# Mutating a Minibinder Against Ribosome-Binding Factor A

The target is ribosome-binding factor A from Actinomycetota.

Target sequence: MRRVNEVIREVLGVAISTELKDPRIGFVTVTDVDTAPDLRAARVYVSVLGTEEEREETLAGLASAHGFLQGRIGDELRMKRTPTLTFSYDDTVEKGVRMSQMLDADDPDGEPR

Starting binder: MTRRQRRVRRHHRLLHRLRLRLERRIANDPGFRDRYAGDPDFNPAGILRTVRVAEAAYEAYERYVRANQ

In silico complex, binder last:
């Protein structure tokens, strides 16, 4: 299970960043993968730095690229059945930015000195 | 360098600085992780894990671009 998640994350990270040519797709980070125990489904968490509009366009581009990405995972995993991919937005980086801003307010210079 | 590459570099620097700020705070403020551990929005360990994963992805992309120029 954990190995399948890691392979999916690595393969999708490369495929999305280097192989998709859809101009709607900004730079996408695959932050986590949660493959169902029966290996029929995998939820792929993605982060997109940018505006809400840029995020929405990227998610639309990923949805239109679903077949390509599904095929790429199938080639790499060589399983009887390739898990069906579902993409979900991961807002953890935004939370991290907000936390950093809170730290800057309490400690005006959070940068290394 | 393309518009996309400039955005990627900018985002990479943001993630790098964010990681360093979080790591520094955890190192310099004993109990910081514990103080926020139960907070659904501000779990520092979970946030740092995700920021590290994101930063590594940006690093890998920039290496790929450099190698394929």
């Amino acid at each position: 299970m954990r190995r399948v998640n890691e392979v999916i994350r690595e393969v999708l990270g490369v495929a999305i960043s280097t192989e998709l040519k859809d101009p709607r797709i900004g730079f996408v980070t695959v932050t986590d993968v949660d493959t169902a125990p029966d290996l029929r489904a995998a939820r792929v968490y993605v982060s997109v730095l940018g505006t809400e509009e840029e995020r929405e366009e990227t998610l639309a581009g990923l949805a239109s690229a679903h077949g390509f990405l599904q095929g790429r995972i199938g080639d790499e995993l060589r399983m009887k059945r390739t898990p069906t991919l579902t993409f979900s937005y991961d807002d953890t980086v935004e939370k991290g930015v907000r936390m950093s801003q809170m730290l800057d307010a309490d400690d005006p210079d959070g940068e290394p000195r | 360098m393309t518009r996309r590459q400039r955005r990627v570099r900018r985002h990479h620097r943001l993630l790098h600085r964010l990681r360093l700020r979080l790591e520094r705070r955890i190192a310099n403020d004993p109990g910081f992780r514990d103080r926020y551990a139960g907070d659904p929005d501000f779990n520092p360990a979970g946030i740092l894990r995700t920021v590290r994963v994101a930063e590594a992805a940006y690093e890998a992309y920039e290496r790929y671009v450099r190698a394929n120029q």

Every structure and every verdict on binding here comes from prediction, not measurement.

## Trial 1

Problem: Tell me if the binder mutation R49→Y compromises binding.

Solution: No, predicted binding is about the same. In helix 3, R49 forms a salt bridge with target D32, whereas tyrosine finds no lasting partner. The bridge therefore seems dispensable. The starting design remains the incumbent, our best so far.

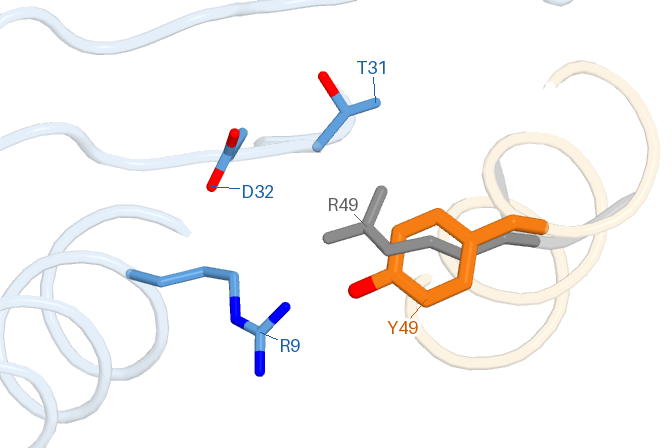
R49→Y, with the old side chain gray, the new one orange, and target R9, T31 and D32 blue. Dashes in these pictures mark polar contacts in a single prediction; the text counts only contacts that most of the models share.

## Trial 2

Problem: Is the L18→R variant predicted to bind more strongly?

Solution: No, it is predicted to bind far more weakly. L18, in helix 1, lies against target G96, and the variant cannot be docked reliably. Glycine lets a neighbouring helix come close, probably leaving little room for a long, charged arginine. We keep leucine.

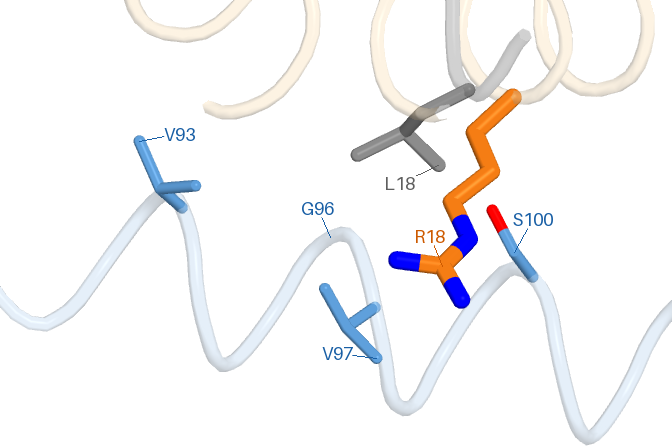
L18→R beside target V93, G96, V97 and S100.

## Trial 3

Problem: Can you help me understand how V53→S affects recognition of the target?

Solution: Predicted recognition suffers badly. V53, in helix 3, touches target T31; with serine, the binder's placement becomes uncertain. The smaller, polar side chain presumably gives up useful nonpolar contact. Valine stays.

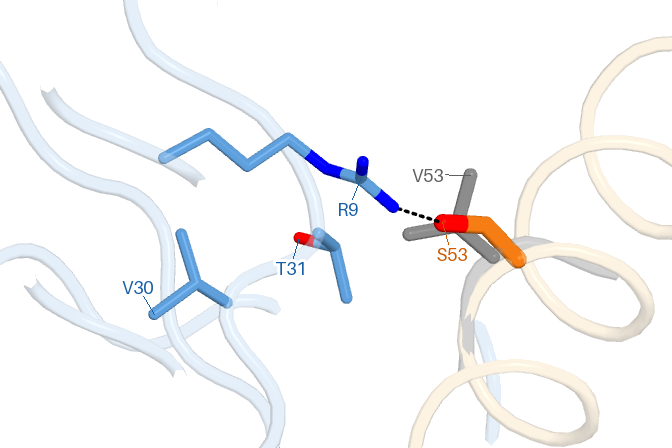
V53→S near target R9, V30 and T31.

## Trial 4

Problem: In which direction does A54→T push binding?

Solution: Downward, in the prediction. Both side chains meet target T29 from helix 3, and binder R4 even gains a hydrogen bond to the backbone of target G26. These contacts do not explain the decline. We retain alanine.

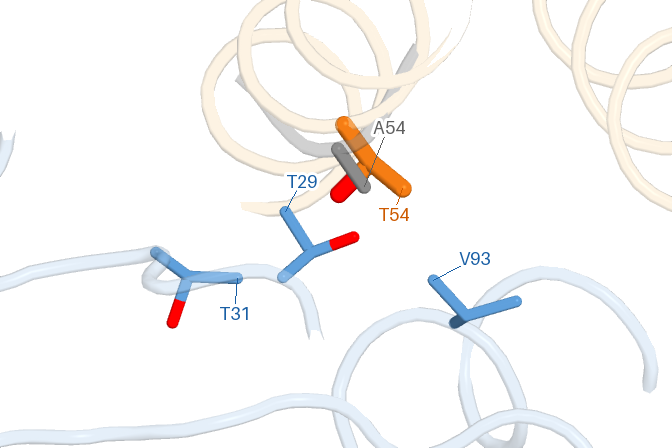
A54→T with target T29, T31 and V93.

## Trial 5

Problem: Tell me if D41→W compromises binding.

Solution: Yes, modelled binding is compromised. D41, in a binder loop, forms a salt bridge with target K95, and the variant has no dependable binding arrangement. Either the lost charge or the added bulk could be responsible. The incumbent stands.

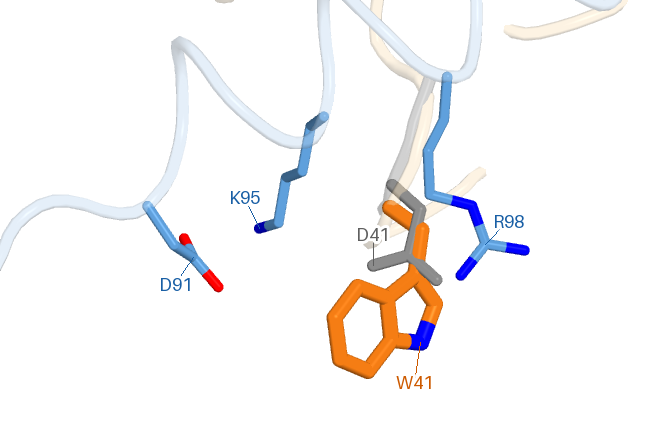
D41→W near target D91, K95 and R98.

## Trial 6

Problem: Should we expect the I47→F variant to bind more strongly?

Solution: No, we should expect much weaker binding. From helix 3, I47 nestles among target T92, K95, G96 and M99. With phenylalanine, no convincing complex emerges, suggesting that a broad, rigid ring fits this site poorly. Isoleucine stays.

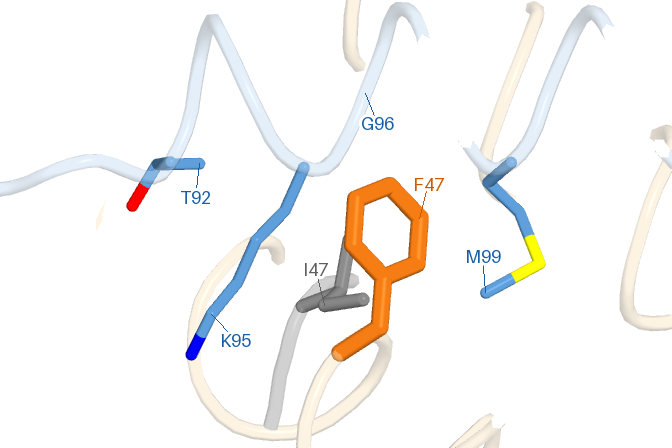
I47→F among target T92, K95, G96 and M99.

## Trial 7

Problem: What does Y58→R do to recognition of the target?

Solution: Computed recognition falls sharply. Y58, in helix 3, rests against target F27, but the variant's position is too uncertain to assign contacts. A flexible, charged side chain is probably a poor replacement in this aromatic pair. We keep tyrosine.

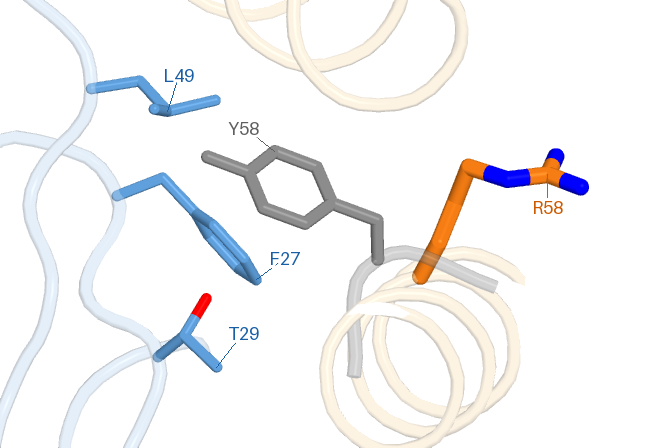
Y58→R laid onto the earlier design's pose, with target F27, T29 and L49.

## Trial 8

Problem: Which way does T50→I move binding?

Solution: Upward, by prediction. This helix 3 position touches target T31 and T92 both before and after, while binder Y58 gains contact with target L49. Isoleucine keeps threonine's branching but is wholly nonpolar, which may suit the methyl groups of those target threonines. The variant becomes the incumbent.

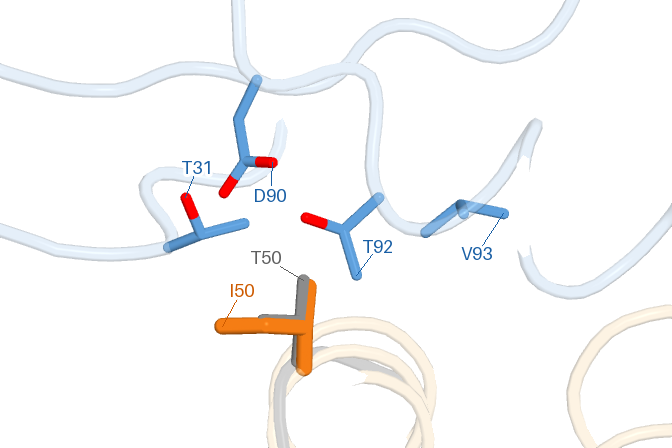
T50→I beside target T31, D90, T92 and V93.

## Trial 9

Problem: Tell me whether Y36→L compromises binding.

Solution: Yes, predicted binding is severely compromised. Y36 reaches target M102 from helix 2, and the leucine variant finds no clear seat on the target. Aromatic rings pair well with methionine, and leucine may lack the reach or flat face needed. Tyrosine remains.

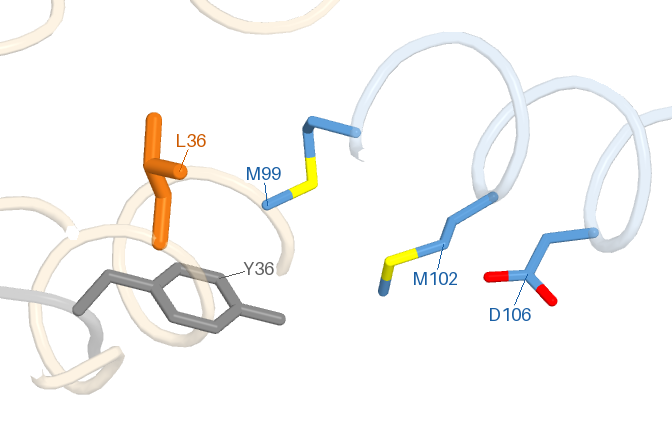
Y36→L near target M99, M102 and D106.

## Trial 10

Problem: Is the A57→Y variant predicted to bind more tightly?

Solution: No, its predicted binding is weaker. A57, in helix 3, touches target T29. Tyrosine keeps that contact, adds target G13 and V30, and hydrogen-bonds to the backbone of target R9. However, binder Y58 loses target L49, so accommodating the large ring may disturb its neighbour. The incumbent is unchanged.

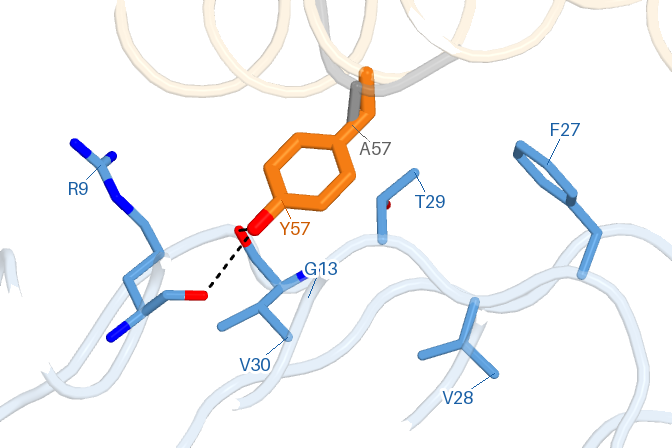
A57→Y with target R9, G13, F27, T29 and V30.

## Trial 11

Problem: Could you explain the effect of H11→F on recognition?

Solution: Modelled recognition improves. H11, in helix 1, meets target L49, while phenylalanine meets both L49 and V93. A nonpolar ring plausibly suits this hydrophobic pair, enough to outweigh losses elsewhere: binder L15 and Y58 part from target L49, and binder F42 from target R98. F11 joins I50 in the incumbent.

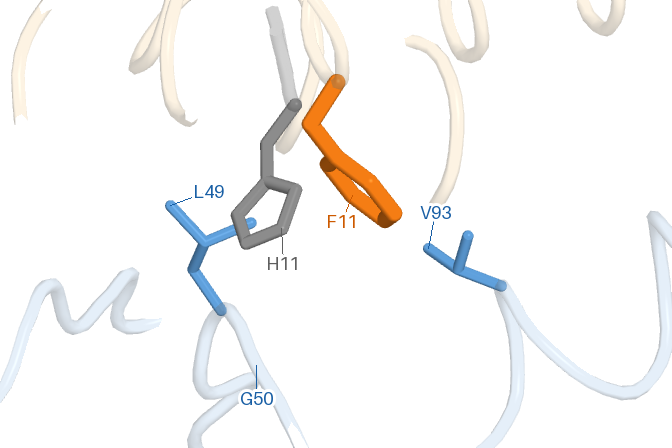
H11→F beside target L49, G50 and V93.

## Trial 12

Problem: In which direction does A57→H push binding?

Solution: Predicted binding goes up. Alanine touches only target T29; histidine keeps that contact, adds a hydrogen bond to T29 and leans against target F27. Binder Y36 also gains target M99. This compact polar ring seems to fit where the larger tyrosine does not. We carry H57 forward.

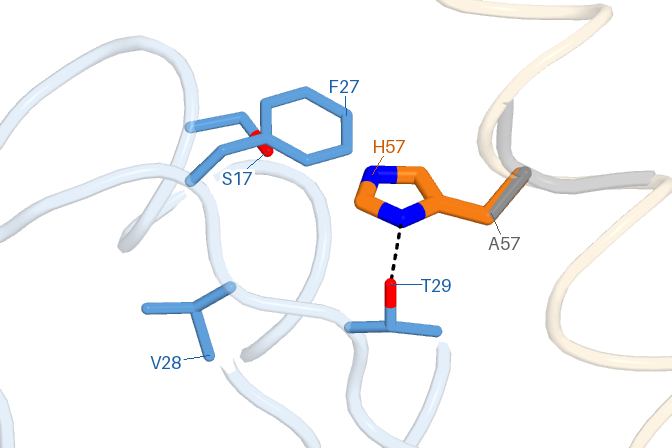
A57→H with target S17, F27, V28 and T29.

## Trial 13

Problem: Tell me if H57→L compromises binding.

Solution: Yes, computed binding drops steeply. Leucine still touches target T29 but loses the hydrogen bond and the contact with target F27. The binder shifts, trading contacts elsewhere: its V53 gains target T92, for example, while its I47 loses it. Histidine's shape and polarity apparently matter more than simply filling space. H57 stays.

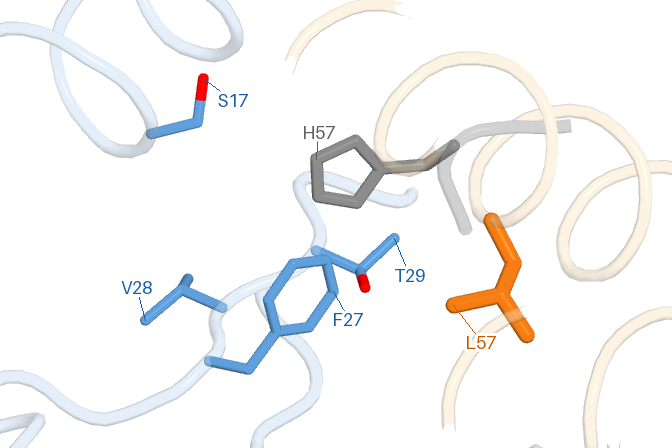
H57→L with target S17, F27, V28 and T29.

## Trial 14

Problem: With I50, F11 and H57 in place, is the Y58→R variant predicted to bind more strongly?

Solution: No, predicted binding is again far weaker. Y58 still adjoins target F27 in the incumbent, and arginine again leaves the complex poorly defined. Seeing this in both backgrounds strengthens the case for an aromatic partner here. We retain tyrosine.

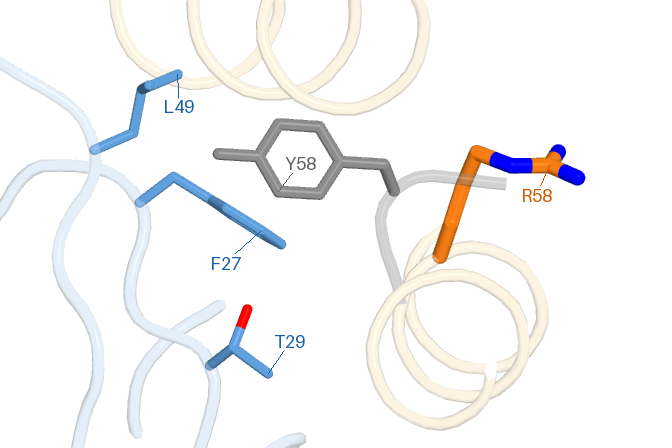
Y58→R near target F27, T29 and L49.

## Trial 15

Problem: Can you help me see how F42→Y affects recognition?

Solution: Predicted recognition looks essentially the same. The binder's loop residue F42 lies against target K95, R98 and M99. Tyrosine preserves these contacts, reaches target M102 and hydrogen-bonds to R98. Perhaps that bond only repays the cost of taking the hydroxyl out of water. The incumbent keeps phenylalanine.

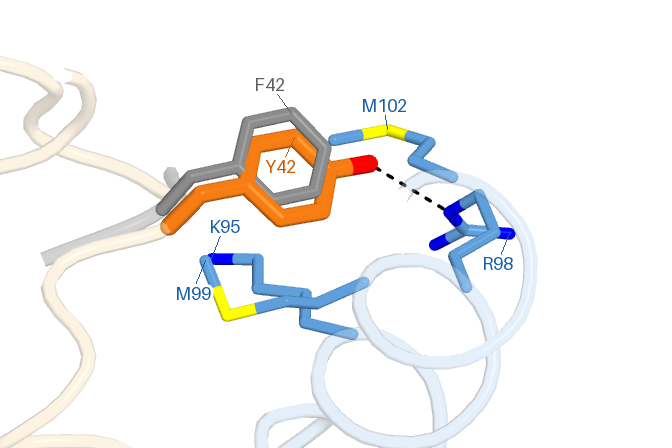
F42→Y among target K95, R98, M99 and M102.

## Trial 16

Problem: Which way does I47→Y push binding?

Solution: Far downward, according to the prediction. Tyrosine retains isoleucine's contacts with target T92 and M99 but loses K95 and G96. Although binder helix 1 gains contacts, binder F32 and Y36 both lose target M99. As with phenylalanine, an aromatic ring seems ill-shaped for this site. We keep isoleucine.

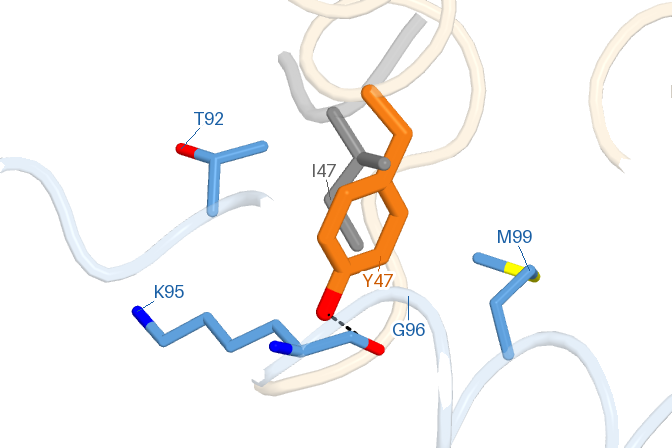
I47→Y among target T92, K95, G96 and M99.

## The resulting design

The best design overall combines T50→I, H11→F and A57→H, and is predicted to bind far better than the start.

Final binder: MTRRQRRVRRFHRLLHRLRLRLERRIANDPGFRDRYAGDPDFNPAGILRIVRVAEAHYEAYERYVRANQ

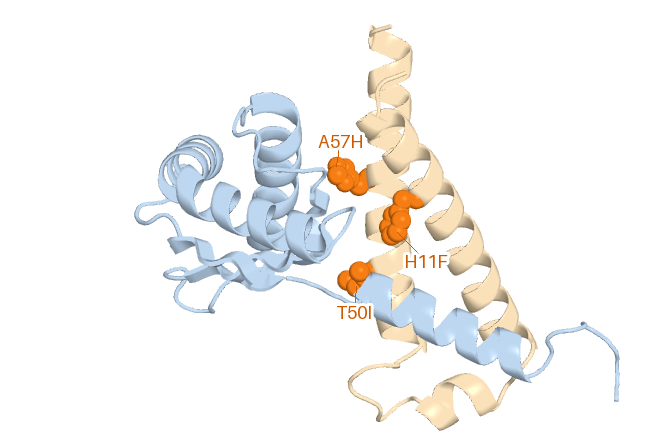
The final complex, with the target pale blue, the binder pale orange and the mutated side chains as orange spheres.

## What does this target want?

Along the target helix from T92 to D104, the predictions favor closely fitted, largely nonpolar side chains. Binder L18 and I47 sit against target G96, while the rings of binder Y36 and F42 meet target M99. Nearby, binder D41 supplies a negative charge for target K95.

Across the target's strands and adjoining loops, they favor branched nonpolar residues at binder positions 50 and 53, against target T31, and a small alanine at 54. Rings suit the remaining sites: binder F11 spans target L49 and V93, binder Y58 pairs with target F27, and binder H57 touches F27 while hydrogen-bonding to target T29.

In the binder, the predictions disfavor arginine at 18 or 58, leucine at 36, tryptophan at 41, aromatic rings at 47, serine at 53, threonine at 54, and tyrosine or leucine at 57. Extra contacts alone do not ensure better predicted binding; each side chain's shape and polarity apparently need to match the patch it meets.